# Designing a minibinder for an archaeal Roadblock/LAMTOR2 domain-containing protein

Target sequence: MMHMKALKEKLVTALEEMEASDPDIEASAVIRKDGLALASAIKHGDEGLIAAMSAAIYNIGSRAIKELSLGNIQRIMVNGKAGIIVMMGLDDKHILSVVTRPDSNMGLIITELTTTKEKLSKIL

Starting binder: MSELEKKLKEIAKKYGVDFEIVAGDDGTIIFNVPADNLEEAVKRFEEAVEELIKSHKKLKKKQ

All structures and changes in binding described here come from computation, not measurement.

## The first helix and the strand edge

What does L8A do in the binder's first helix, where L8 has no steady contact with the target? It is predicted to boost binding, and this mutant becomes the parent. A8 makes no steady contact either, but the pose shifts: the binder's second strand now pairs with the target's strand edge, and its G27 forms backbone hydrogen bonds with the target's N72 and Q74. The effect is presumably indirect.

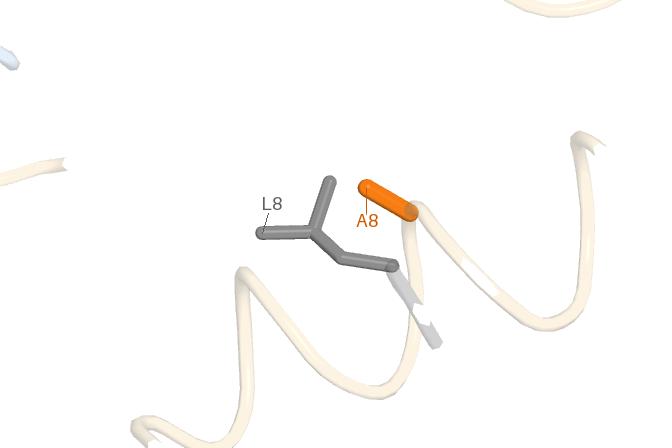
L8A, with no target residue near enough to draw; close-ups show the old side chain in gray, the new in orange and target residues in blue. Only one of the repeated predictions is pictured each time, with dashes for its possible hydrogen bonds; some don't hold up in repeat predictions, and the text doesn't count them.

How about I29H? In that second strand, I29 rests against the target's G61, I65 and I76 and bonds through its backbone to R75 and M77. Predicted binding drops sharply. The binder moves, H29 touches only the target's L70, and G27 loses its backbone bonds. A polar ring probably suits this greasy patch poorly.

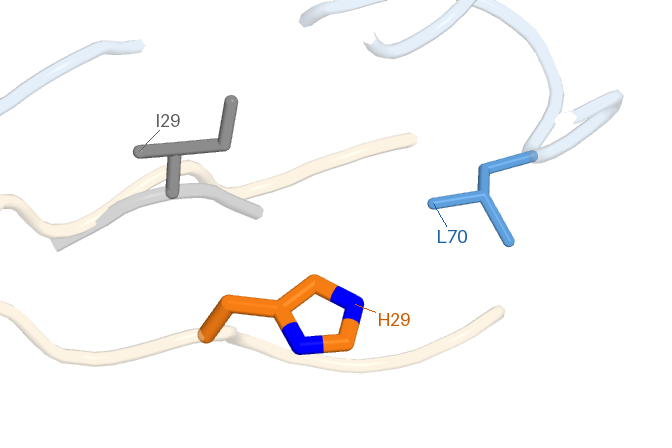
I29H near the target's L70, with the old binder laid onto the new pose.

What follows from D26E, which lengthens a loop residue lying against the target's Q74? The substitution is predicted to be deleterious. E26 still meets Q74, but the binder's I29 loses contact with the target's R75 and I76. With the charge unchanged, the extra length may be what disturbs the strand.

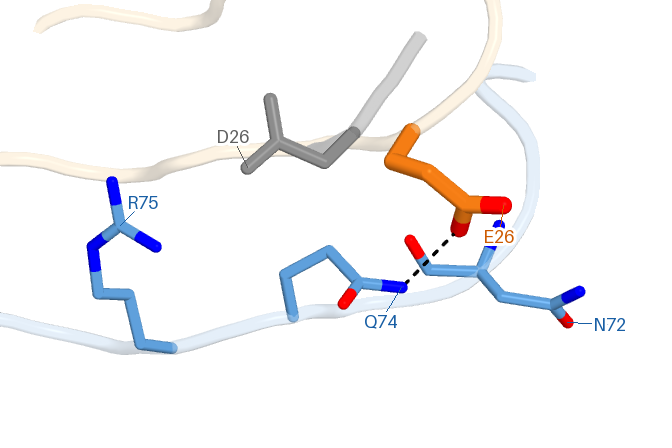
D26E beside the target's N72, Q74 and R75.

## Where the strands and second helix meet the target

What happens with E50Y, in the second helix, where E50 forms a salt bridge with the target's R63? It is predicted to diminish binding. Y50 packs against R63 and hydrogen-bonds to it, yet the binder's G27 loses its backbone bonds. The bulky ring may nudge the strand out of position.

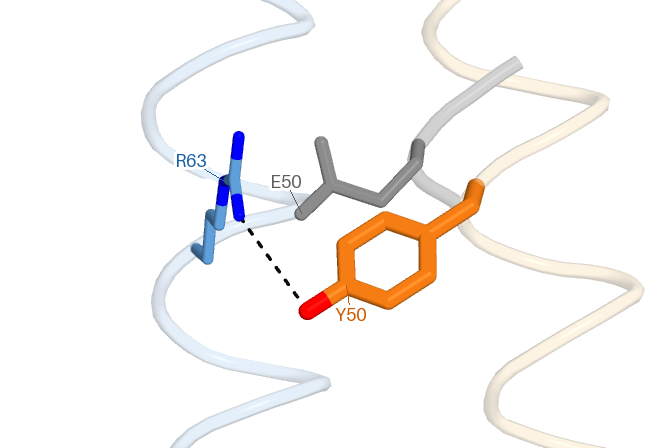
E50Y next to the target's R63.

What about I30V, trimming a second-strand residue that only grazes the target's M77 and N79? Binding is predicted to weaken. V30 grazes the same residues, while the binder's T28 slips off the target's R75. The contacts offer little explanation.

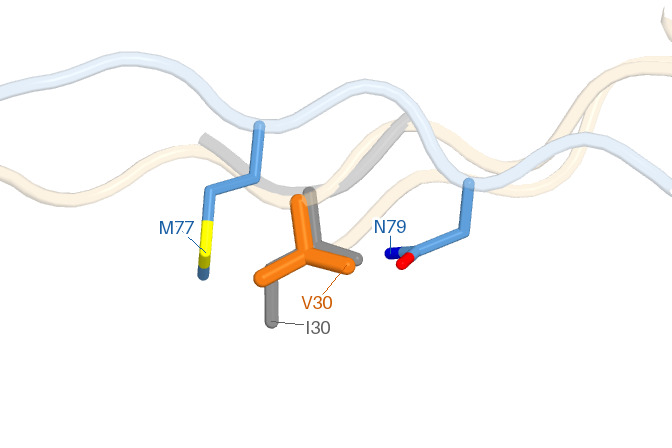
I30V with the target's M77 and N79.

How does I21Y fare in the first strand, where I21 brushes the target's I65, L68 and L70? It is predicted to be strongly deleterious. Y21 has no steady target contact, the pose shifts, and the binder's D26 and G27 let go of the target's Q74. Tyrosine is probably too large for this spot.

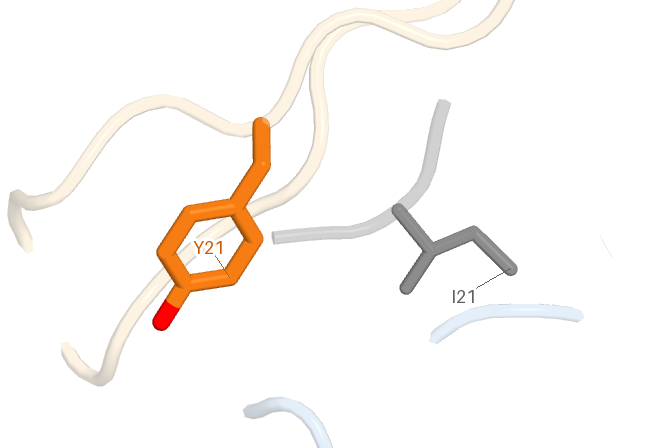
I21Y, with the old binder laid onto the new pose and no target residue near enough to draw.

What comes of F31E? In the second strand, F31 leans on the target's V78 and makes backbone bonds to M77 and N79. Predicted binding falls steeply, and the mutant cannot be placed on the target with confidence. Glutamate likely brings an unpaired charge to a hydrophobic surface.

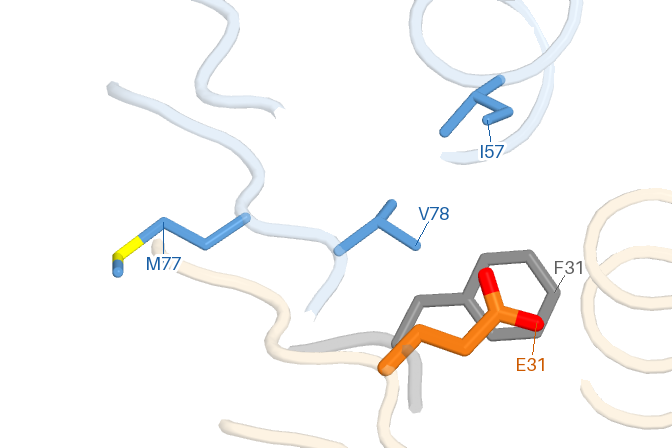
F31E near the target's I57, M77 and V78.

And E50Q, which removes the charge from the binder's side of the salt bridge with the target's R63? This is predicted to be neutral, and the parent is kept. Q50 makes only glancing contact with R63. The salt bridge thus appears dispensable, which suggests that tyrosine's problem is its shape.

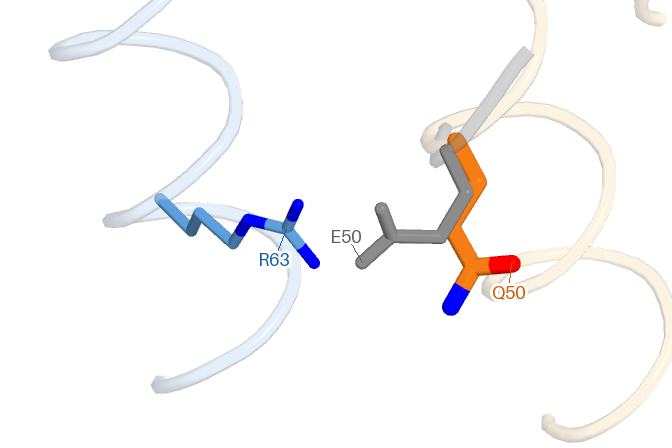
E50Q next to the target's R63.

What is the effect of F45R, where the second helix's F45 sits against the target's I60? It is predicted to diminish binding greatly. No reliable pose emerges, plausibly because a flexible, charged arginine cannot reproduce the packing of a flat hydrophobic ring.

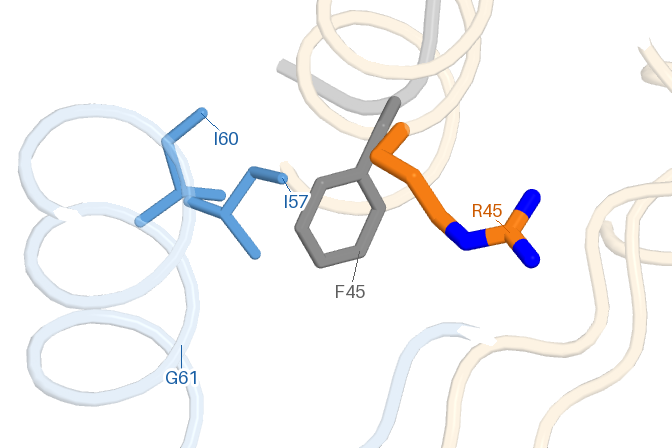
F45R facing the target's I57, I60 and G61.

Farther along that helix, what does I53F do, given that I53 lies against the target's R63 and E67? A large loss of binding is predicted, and again the placement is uncertain. Phenylalanine is also hydrophobic, so the likely trouble is its bulk between the two helices.

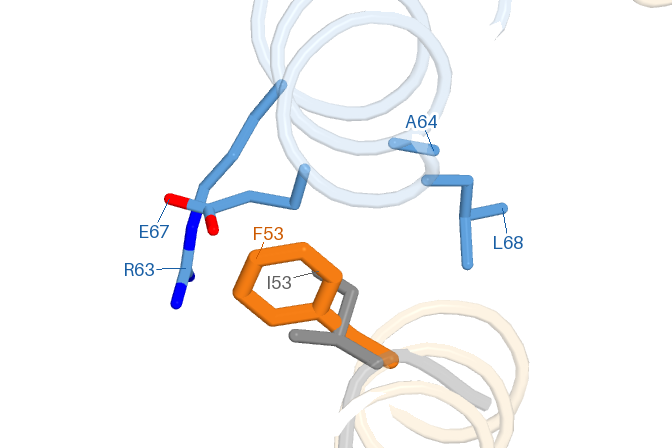
I53F, laid onto the parent's pose, with the target's R63, A64, E67 and L68.

## Along the paired strand and its neighbors

How does V33I play out at the end of the second strand, where V33 makes a backbone bond to the target's N79? Predicted binding stays about the same, and the substitution is not kept. I33 has no steady contact and the pose shifts, with the binder's D18 now bonding to N79 and its F19 meeting the target's I57 and V78. These gains may offset losses around the binder's D26 and G27.

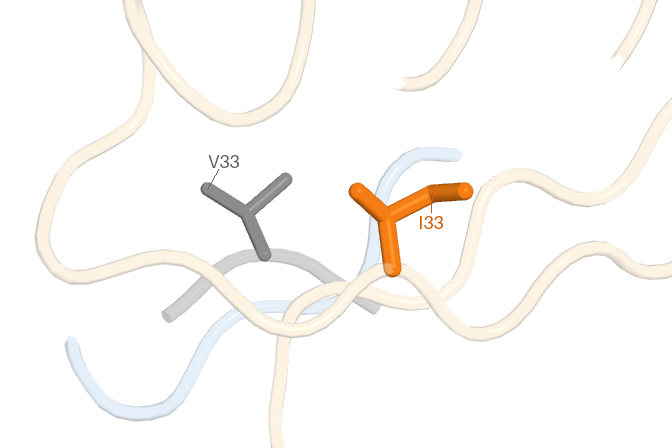
V33I, with the old binder laid onto the new pose and no target residue near enough to draw.

What about G27A at the strand's other end, where G27 holds the target's N72 and Q74 through its backbone? It is predicted to be beneficial, and the mutant becomes the new parent. A27 keeps those bonds and sets its methyl group against the target's I65. The binder's D26 also reaches the target's N72, and its T28 hydrogen-bonds to Q74. Alanine probably fills a small gap and steadies the backbone.

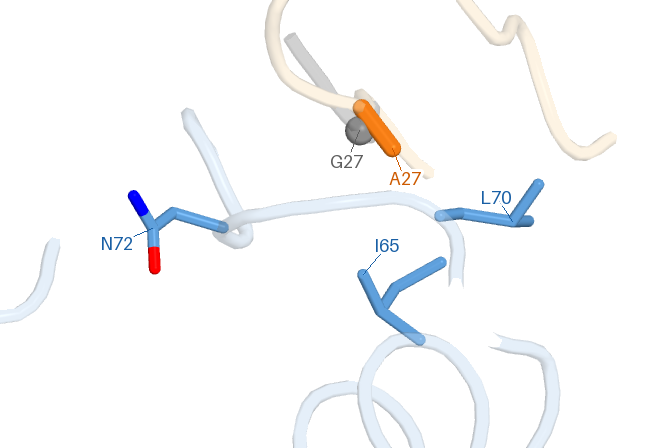
G27A among the target's I65, L70 and N72.

What does F45I change, with the binder's F45 now resting on the target's I60 and G61? It is predicted to be highly deleterious. I45 touches the target's V78 instead, and new contacts along the strands do not compensate. Since isoleucine and arginine both fare badly, the position seems to need the broad ring, which can lie over a glycine where the target helix has no side chain.

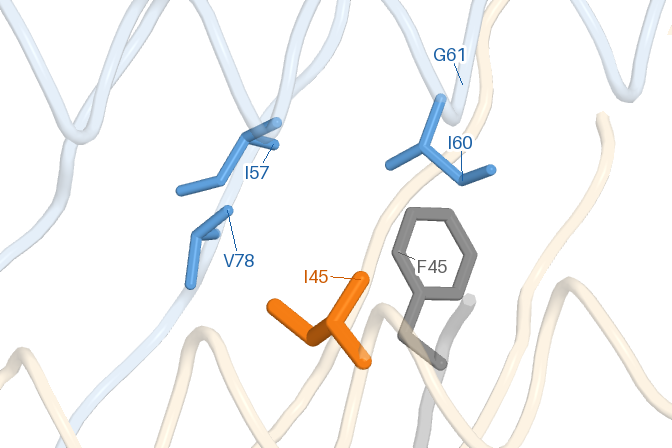
F45I with the target's I57, I60, G61 and V78.

How about D26N, in the loop where D26 now touches the target's N72 and Q74? No real change in binding is predicted, so the parent stands. N26 keeps the same contacts. Alongside D26E, tested on an earlier parent, this suggests that length matters more here than charge.

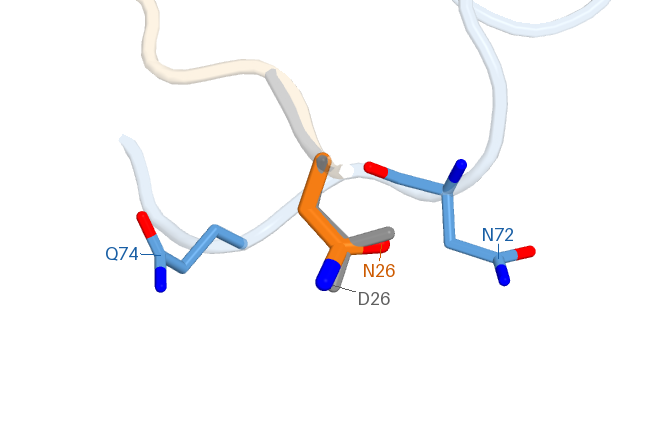
D26N beside the target's N72 and Q74.

## The helices and the target's hydrophobic surface

What results from L4I in the first helix, where L4 nestles against the target's L68 and L70? It is predicted to boost binding and is carried into the parent. I4 touches the same leucines, so the contacts do not explain the gain; its different branching may simply fit better.

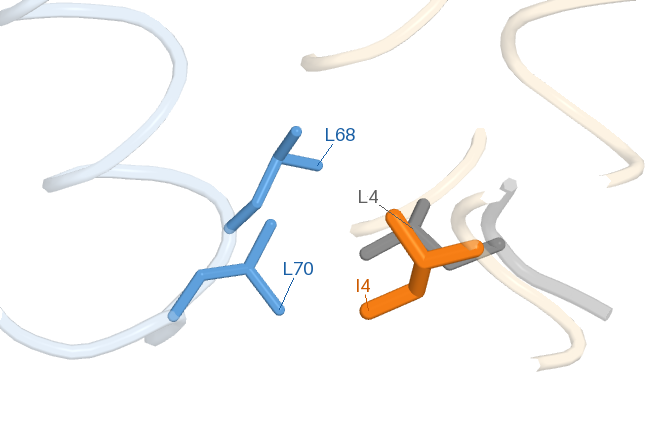
L4I against the target's L68 and L70.

What does V42P do in the second helix, where V42 packs against the target's M53 and I57? Binding is predicted to diminish severely. P42 retains I57 but loses M53. Proline lacks the backbone NH used in helical hydrogen bonds, so it probably distorts the helix too.

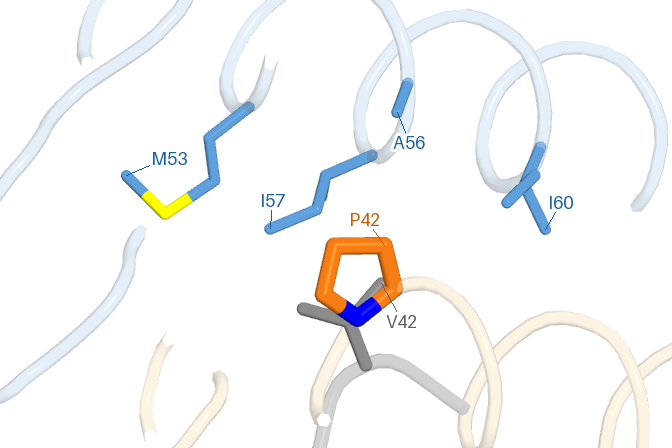
V42P near the target's M53, A56, I57 and I60.

## What this target wants

The best design carries L8A+G27A+L4I. It has a confidently modelled interface and is predicted to bind far better than the starting binder.

Final binder: MSEIEKKAKEIAKKYGVDFEIVAGDDATIIFNVPADNLEEAVKRFEEAVEELIKSHKKLKKKQ

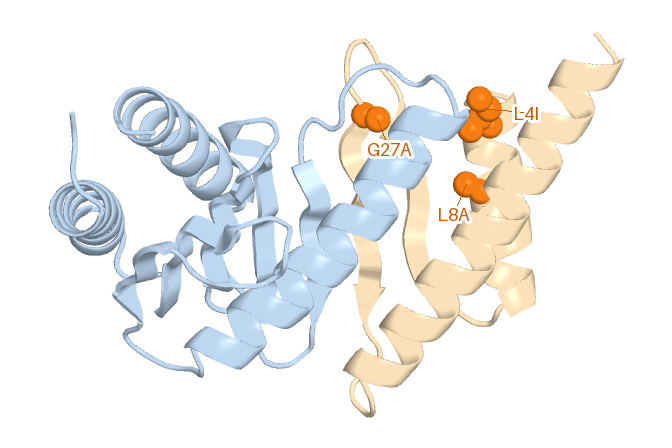
The final complex, with the target in pale blue, the binder in pale orange and side chains that differ from the start as orange spheres.

The predictions favor a binder strand that pairs with the target's edge from N72 to N79, using the backbone of A27, I29, F31 and V33. Its side chains should be hydrophobic where they face the target's helix: a small alanine at binder position 27, isoleucine at 29 and phenylalanine at 31. Isoleucine is also preferred at binder positions 4, 21 and 30, and alanine over leucine at 8.

On the binder's second helix, the predictions favor V42 against the target's M53 and I57, the F45 ring over I60 and G61, and a compact I53 against R63 and E67. Binder positions 26 and 50 accept an acid or its matching amide, so size seems to count more than charge.

They disfavor polar or charged residues at binder positions 29, 31 and 45, a smaller aliphatic residue at 45, aromatic bulk at 21, 50 and 53, a longer side chain at 26, and proline at 42.